# Redesigning a minibinder for a Bacteroidota thioredoxin domain-containing protein

The target is a thioredoxin domain-containing protein from Bacteroidota.

Target sequence: MKLNKLFILGFFLFTTGNVFAQQKFEVYHPDADARQQVDEAVVRAAAEHKNVFLFIGGNWCGWCRKFYKFSKEDFQIDSLMKADYIVEHINFSKENRNLPLMQELDFPQRFGFPVFVILDEKGKRIHTQNSGYLEEGEGYSKKKVMEFLQQWSPAALEPAQYEQ

Starting binder sequence: QSLLDYFSPSEIEMLRSIARRMQEIEEEDEENGGGETAEQIYIRLKESLDDEEMEVFNELHHQMRRHNQNEDEFDFDLFFEVLEEVLQQ

Predicted starting complex, target first:
């Protein structure tokens, strides 16, 4: 009798091979220095005239994986995020909860995961986004996500657009 | 029918462990004179969880928000009531 782990796809199974080939979600690094991640992102944001997008969550987080895949697979969202944001994945897990940074950001984990924090190019926090408000069905709404990204872009915050 | 219908038996057992931890935190707060808000207790509870517990906890948070979408703020007291319901099972 072969491995029960291989029920996932119902495929006949060179099944042990399929299990080993499944890609693991590992975009968060518990051993990374989150302060350094943020500081370097702010430097890049200033150089590129972008904002910083802190994608707070963990490899344990199913909804974080859903948003990550959604943002990479939708051409318009992927393009918008690359154009306007320096994205950093900030780890929150048992190994490292990054509590000093969480406190500095006013405990964004209280909104559940993922939670998105927007910093301007000077490192000032300008928004915290509860990702639950961006949902549709069992995933994310393209309309709501596009609106969120556009509303917090550098262009949207340019004072010249609001003169008079 | 409750939000707990979205969880497997093993996830329910994990929620039960989390609920007992919540009660311990609430008892500690009371022994120290009280004063922590529901939100502060929620944060302390979340900080005590391992990754597997956190995933189930985060899913409960998600399901609650989905079912209470008429509210702009997360209802931490209701969240604790749902966790207490787990202990009745």
């Amino acid at each position: 009798m072969k491995l029960n782990k291989l029920f996932i796809l119902g495929f006949f199974l060179f099944t042990t091979g399929n299990v080993f080939a499944q890609q693991k979600f590992e975009v968060y690094h518990p051993d990374a220095d989150a302060r350094q991640q943020v500081d370097e992102a702010v430097v890049r944001a200033a150089a590129e005239h972008k904002n910083v997008f802190l994608f707070i969550g963990g490899n344990w987080c199913g909804w974080c994986r859903k948003f990550y895949k959604f943002s990479k697979e939708d051409f318009q969202i992927d393009s918008l995020m690359k154009a306007d944001y320096i994205v950093e994945h900030i780890n929150f897990s048992k190994e490292n909860r990054n509590l000093p940074l969480m406190q500095e950001l006013d405990f964004p984990q209280r909104f559940g995961f993922p939670v998105f924090v927007i910093l301007d190019e000077k490192g000032k926090r300008i928004h915290t986004q509860n990702s639950g408000y961006l949902e549709e069905g069992e995933g994310y709404s393209k309309k709501k996500v596009m609106e969120f990204l556009q509303q917090w872009s550098p262009a949207a915050l340019e004072p010249a657009q609001y003169e008079q | 029918q409750s939000l707990l219908d979205y969880f497997s038996p093993s996830e329910i057992e994990m929620l039960r462990s989390i609920a007992r931890r919540m009660q311990e935190i609430e008892e500690e707060d009371e022994e120290n004179g009280g004063g922590e808000t529901a939100e502060q207790i929620y944060i302390r509870l979340k900080e005590s969880l391992d990754d597997e517990e956190m995933e189930v906890f985060n899913e409960l948070h998600h399901q609650m928000r989905r079912h209470n979408q008429n509210e702009d703020e997360f209802d931490f007291d209701l969240f604790f009531e749902v966790l207490e319901e787990v202990l009745q099972q």

All structures and binding effects here are computed, and it would take experiments to confirm them.

## Round 1: I43W/H62N

In the binder, I43 on helix 2 rests against target R110, while H62 on helix 3 touches target W63 and hydrogen-bonds to target E135. After I43W/H62N, the binder is predicted to bind more loosely, so the starting design stays.

The variant has no reliable modelled position on the target. Tryptophan may be too bulky, or asparagine too short to reach both of the histidine's partners, but the effects cannot be separated.

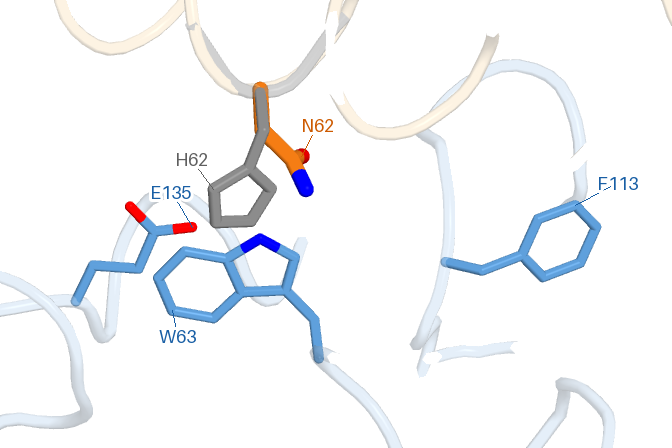
H62N overlaid on the earlier pose near target W63, F113 and E135, with the old side chain gray, the new one orange and target residues blue. In every panel, a dashed line is a polar contact in that particular model; the text goes by what most predictions agree on, which may be fewer bonds.

## Round 2: H62M/R65L

Both changes fall on binder helix 3, where H62 meets target W63 and E135, and R65 lies against target G132. For H62M/R65L, the prediction is that binding worsens, and the pair is dropped.

The new contacts are too uncertain to read. Two hydrophobic replacements remove hydrogen-bonding groups and a positive charge, which may suit this acidic stretch of the target poorly.

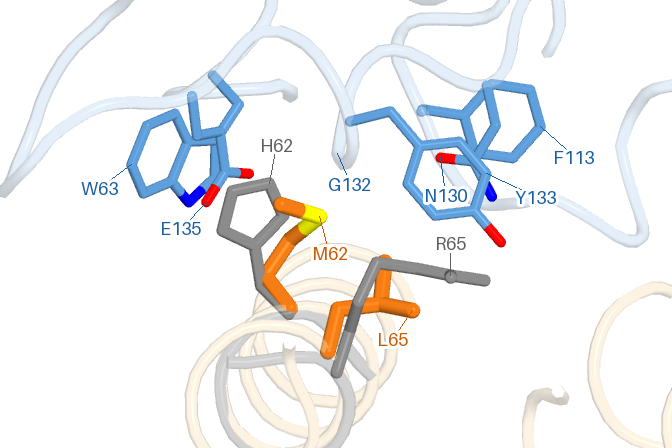
H62M/R65L overlaid on the earlier pose, with target W63, G132 and E135 among the residues drawn.

## Round 3: D50A/D51I/M54W

Binder loop residue D50 grazes target K94. On helix 3, D51 contacts target W60 and hydrogen-bonds to the target's K94 backbone, while M54 sits against target W60 and F92. What D50A/D51I/M54W produces is weaker predicted binding, so it is not kept.

No dependable pose emerges. Isoleucine would remove a charge repulsion with target E95 but cannot make a side-chain hydrogen bond, and tryptophan may crowd the target's aromatic rings.

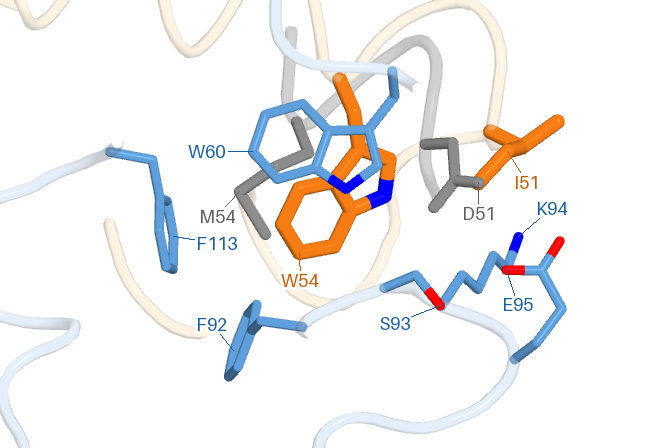
D51I and M54W beside target W60, F92, K94 and E95.

## Round 4: I43Y/E55M

Binder I43 leans on target R110, and E55 on helix 3 leans on target W60. After I43Y/E55M, the binder is expected to hold the target less tightly, and the starting design remains.

The variant cannot be placed with confidence. As in round 1, an aromatic ring at binder position 43 may be too large, though losing the glutamate could matter as much.

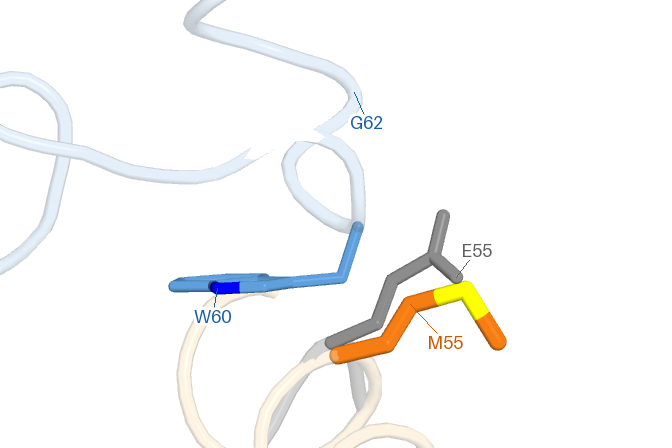
E55M superimposed on the earlier pose near target W60 and G62.

## Round 5: D50T/M54L

This pair alters binder D50, at the edge of target K94, and binder M54, against target W60 and F92. With D50T/M54L, binding is expected to worsen, so neither change is adopted here.

There is no trustworthy structure to explain why. Leucine preserves hydrophobic character, while threonine might disturb the turn into helix 3, where aspartate often serves as a helix cap.

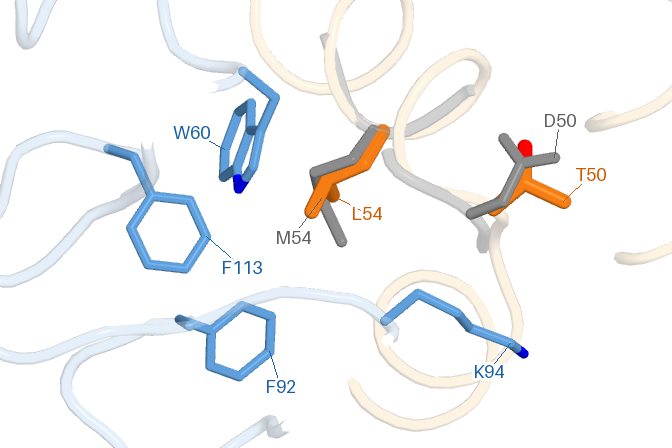
D50T/M54L overlaid on the earlier pose beside target W60, F92, K94 and F113.

## Round 6: D72N

Binder loop residue D72 hydrogen-bonds to target Y133 through its backbone. D72N produces essentially unaltered predicted binding, and the starting design stays.

N72 makes the same bond, plausibly because a backbone contact depends little on side-chain charge. Elsewhere, binder K46 loses its packing against target Q109 at no evident cost.

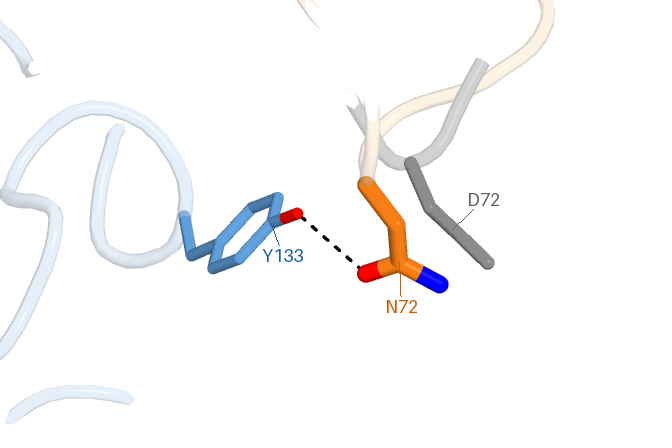
D72N next to target Y133.

## Round 7: E55H

Binder E55, which lies against target W60, now changes alone. After E55H, the binder is predicted to bind more loosely, so glutamate is retained.

The loss belongs to this one change, although the resulting pose is uncertain. A flexible acidic side chain may fit beside target W60 better than a rigid, mostly neutral ring.

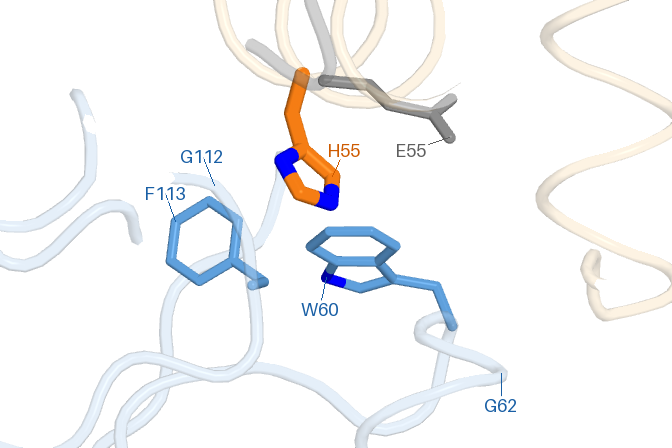
E55H with target W60, G62, G112 and F113.

## Round 8: M54L/D72P

Binder M54 contacts target W60 and F92, and the backbone of binder D72 bonds to target Y133. For M54L/D72P, the computed result is that binding improves, making this the best design so far.

L54 and P72 keep those contacts, while binder K46 again loses its packing against target Q109. Proline may stiffen the loop, and leucine may fill the aromatic patch with less flexibility than methionine. M54L was also in the losing pair of round 5, so it cannot simply be credited with the gain.

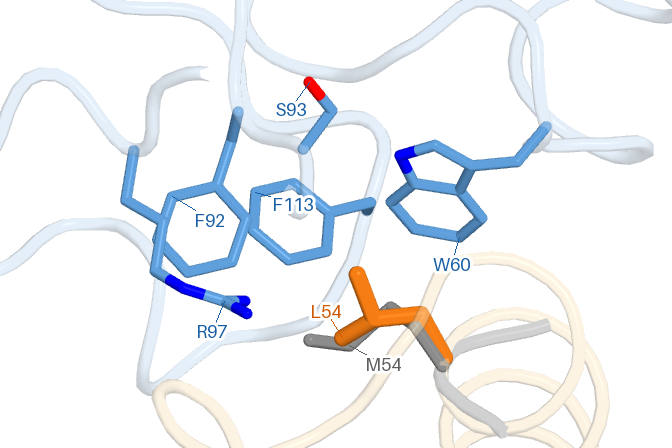
M54L among target W60, F92, S93, R97 and F113.

## Round 9: E36L/I43V

Binder loop residue E36 has no lasting target contact, while binder I43 sits against target R110. What E36L/I43V produces is far weaker predicted binding, and it is discarded.

No clear binding arrangement is found. Valine shortens a contacting side chain, and leucine puts a greasy group on a probably exposed loop, but this round cannot say which matters.

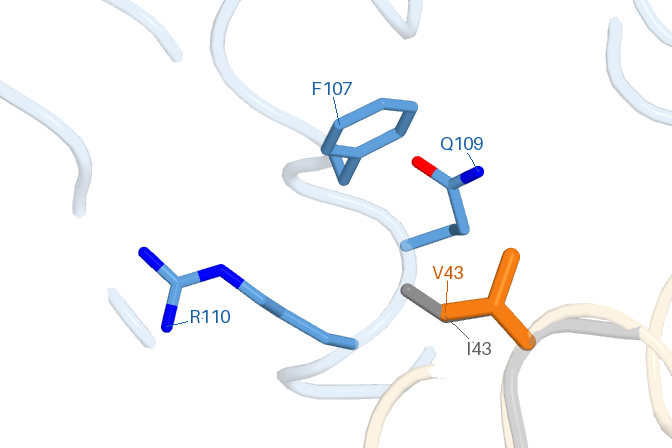
I43V laid over the earlier pose near target F107, Q109 and R110.

## Round 10: E47Q/D51S/R66K

Binder E47 on helix 2 touches target R97 and L99, and binder D51 engages target W60 and K94. Binder R66 on helix 3 forms a salt bridge with target E138 and bonds to the target's G137 backbone. After E47Q/D51S/R66K, the binder is expected to bind far more loosely, so the round 8 design stands.

The new contacts cannot be assigned. These changes look mild, yet they remove negative charges near basic target residues, and lysine may not reproduce arginine's spread of hydrogen bonds.

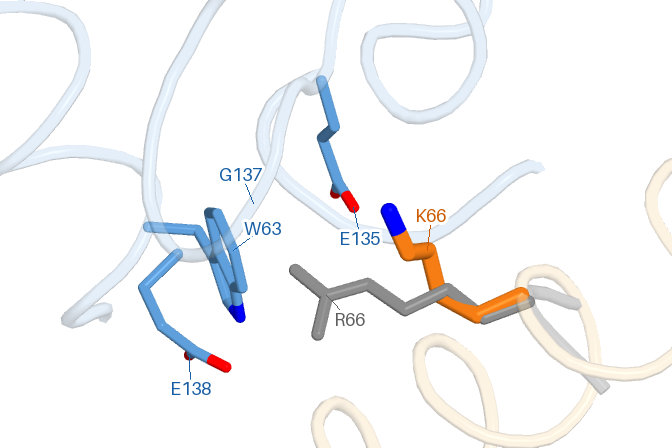
R66K overlaid on the earlier pose with target W63, E135, G137 and E138.

## Round 11: A38P/S48V/Q69G

Binder A38 on helix 2 and Q69 in a loop make no consistent target contact, and S48 on helix 2 only brushes target R97. With A38P/S48V/Q69G, predicted binding improves greatly, and all three changes join the best design so far.

The new residues touch the target no more than the old ones, though binder H62 gains a hydrogen bond to the target's F113 backbone. Contacts hardly explain so large a gain. Proline near a helix start and glycine in a loop may favor the bound shape.

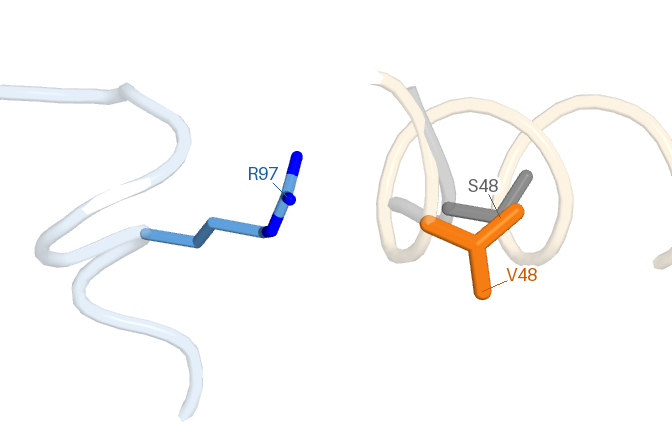
S48V beside target R97.

## Round 12: D50F/D51N/F76Y

Binder D50 now rests on target K94, binder D51 engages target W60 and the K94 backbone, and F76 on binder helix 4 skims target R110. D50F/D51N/F76Y produces much weaker modelled binding and is rejected.

The binder shifts. Its F50 meets target F92, N51 only grazes target K94 and R97, and Y76 has no stable partner. Binder F7 and L15 pick up target F12, but the salt bridge from binder E39 to target R110 disappears, along with nearby packing. The aspartates may help hold the original alignment.

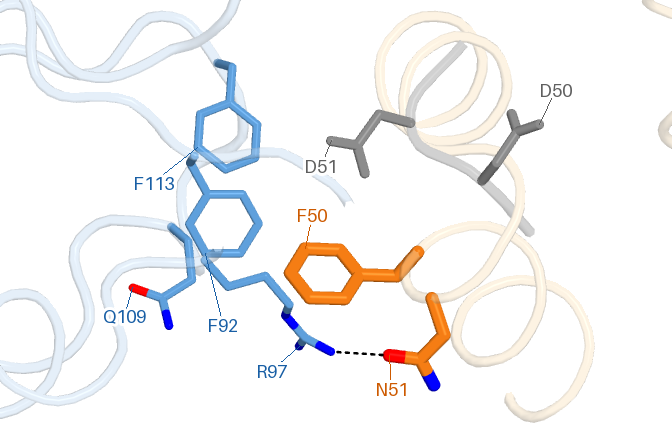
D50F and D51N near target F92, R97, Q109 and F113, with the old binder laid onto the new pose.

## Round 13: K46Q

K46 on binder helix 2 contacts target F92 and F113, bonds to the target's Q109 backbone, and uses its own backbone to bond to target R97. After K46Q, the binder is predicted to bind tighter, and the change is carried forward.

Q46 keeps those hydrogen bonds and the F92 contact, and lies against target Q109 instead of F113. A neutral amide probably costs less to bury here than a charged lysine, especially near target arginines.

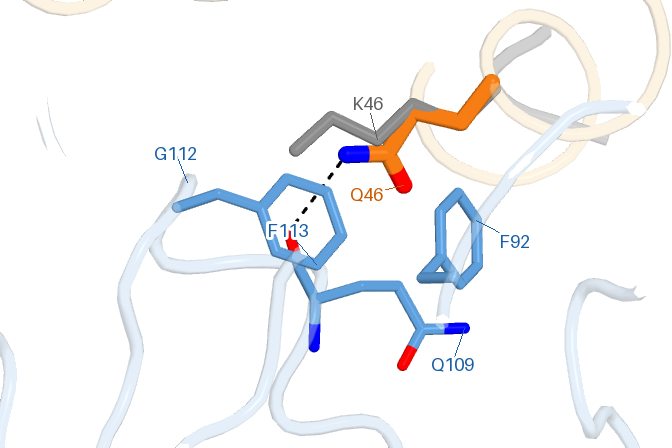
K46Q with target F92, Q109, G112 and F113.

## Round 14: E71N

Binder loop residue E71 makes only glancing contact with target Y133. With E71N, binding is predicted to hold, and the round 13 design stays.

N71 is just as peripheral, which probably explains the tolerance. Binder H61 gains packing against target F111 without a clear benefit.

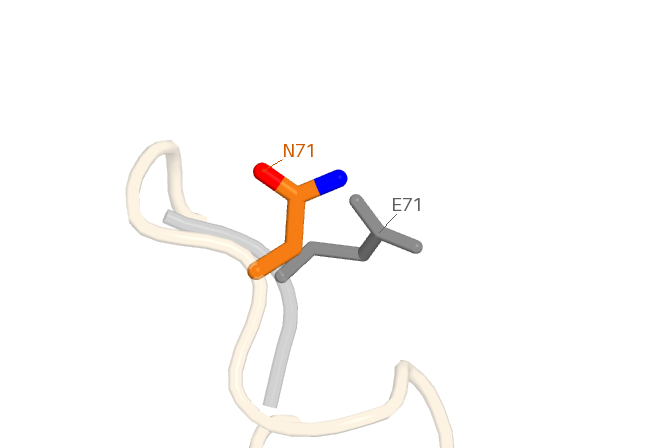
E71N, with no target residue near enough to draw.

## Round 15: L3V/V48S/N58D

Binder L3 sits in a loop with no regular target contact, and V48 brushes target R97. N58 on binder helix 3 touches target W60 and F113 and bonds to the F113 backbone. L3V/V48S/N58D produces about the same computed binding and is not adopted.

All three replacements behave like their predecessors, suggesting that aspartate can stand in for asparagine as a hydrogen-bond acceptor. Binder E47 gains contact with target R97 and binder E71 bonds to target Y133, while binder Q46 loses its bond to R97. Restoring serine hints that V48 did not drive the round 11 gain, although effects could be cancelling.

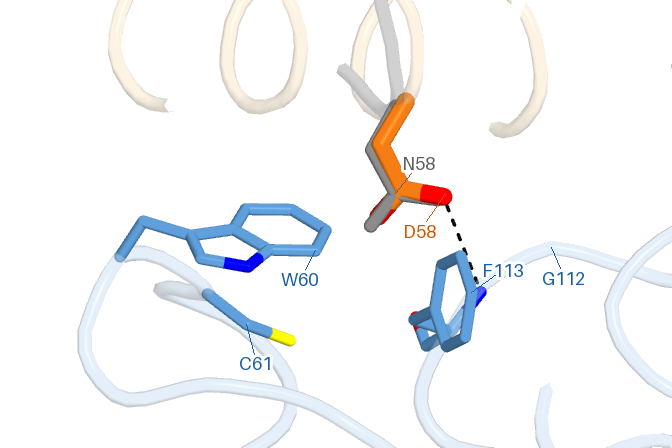
N58D beside target W60, C61, G112 and F113.

## Round 16: E39V/E55Q/H61I

E39 on binder helix 2 forms a salt bridge with target R110. On helix 3, E55 now only skims target W60 and G62, while H61 bonds to the target's F111 backbone and touches G112. After E39V/E55Q/H61I, the binder is expected to bind more loosely, so the set is dropped.

Binder Q55 gains a hydrogen bond to the target's G62 backbone, but V39 loses hold of the target and I61 scarcely reaches F111. The lost salt bridge and histidine bond probably outweigh the addition.

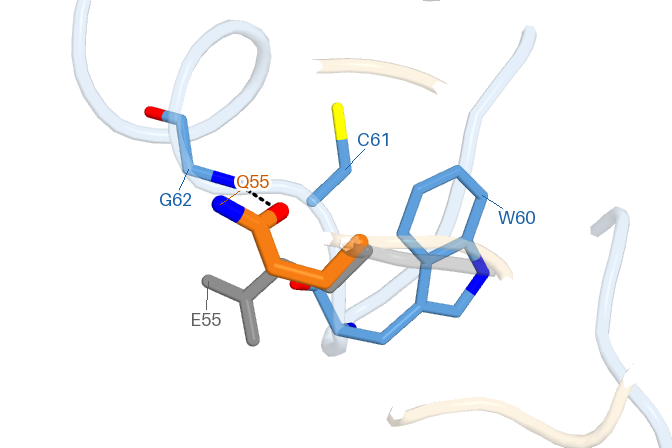
E55Q with target W60, C61 and G62.

## Round 17: I43V

Binder I43 sits against target F107 and R110. For I43V, the expectation is that binding holds, and isoleucine stays.

V43 keeps target R110 and trades F107 for Q109, so a smaller branched side chain seems adequate. This points toward E36L or the pairing as the problem in round 9, though the surrounding design has since changed.

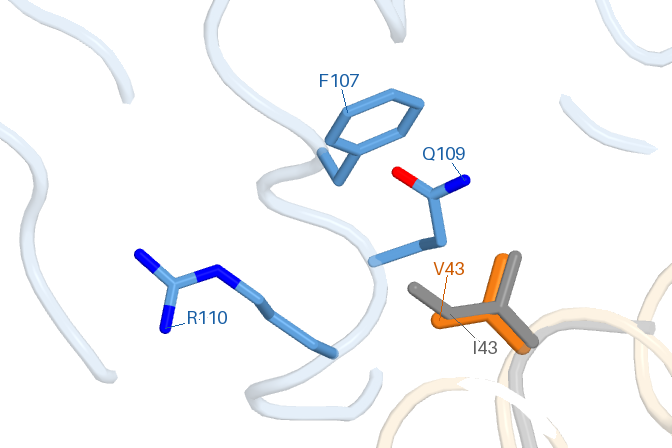
I43V near target F107, Q109 and R110.

## The final design

The best design overall comes from round 13 and carries A38P/K46Q/S48V/M54L/Q69G/D72P. It is predicted to bind far better than the start, with a confidently modelled interface.

Final binder sequence: QSLLDYFSPSEIEMLRSIARRMQEIEEEDEENGGGETPEQIYIRLQEVLDDEELEVFNELHHQMRRHNGNEPEFDFDLFFEVLEEVLQQ

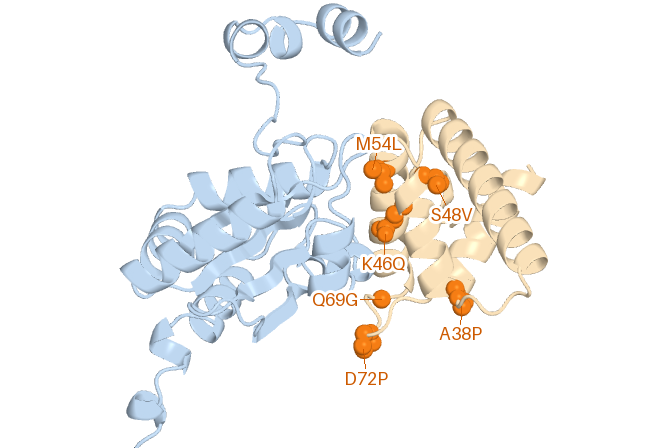
The final complex, with the target pale blue, the binder pale orange and side chains that differ from the start as orange spheres.

## What this target wants from a binder

The predictions favor modestly sized side chains against the target's aromatic W60, F92 and F113: leucine at binder position 54, asparagine or possibly aspartate at 58, and neutral glutamine at 46. K46Q is the only change that improves predicted binding when tested alone. Beside target R110, the predictions favor an acid at binder position 39 and isoleucine or valine at 43.

They also favor keeping the surrounding polar contacts: binder D51 with the target's K94 backbone, H61 with its F111 backbone, H62 with its W63 and E135, and R66 with its G137 and E138. That evidence comes from combined changes, so the individual contributions are uncertain. Binder position 72 reaches target Y133 through its backbone and accepts aspartate, asparagine or proline. Backbone shape appears to matter too, since binder P38, G69 and P72 all arrive in improving sets.

The predictions argue against histidine at binder position 55 and, less directly, against large aromatics at 43 or 54, replacing D50 or D51, and trading polar interface contacts for hydrophobic side chains.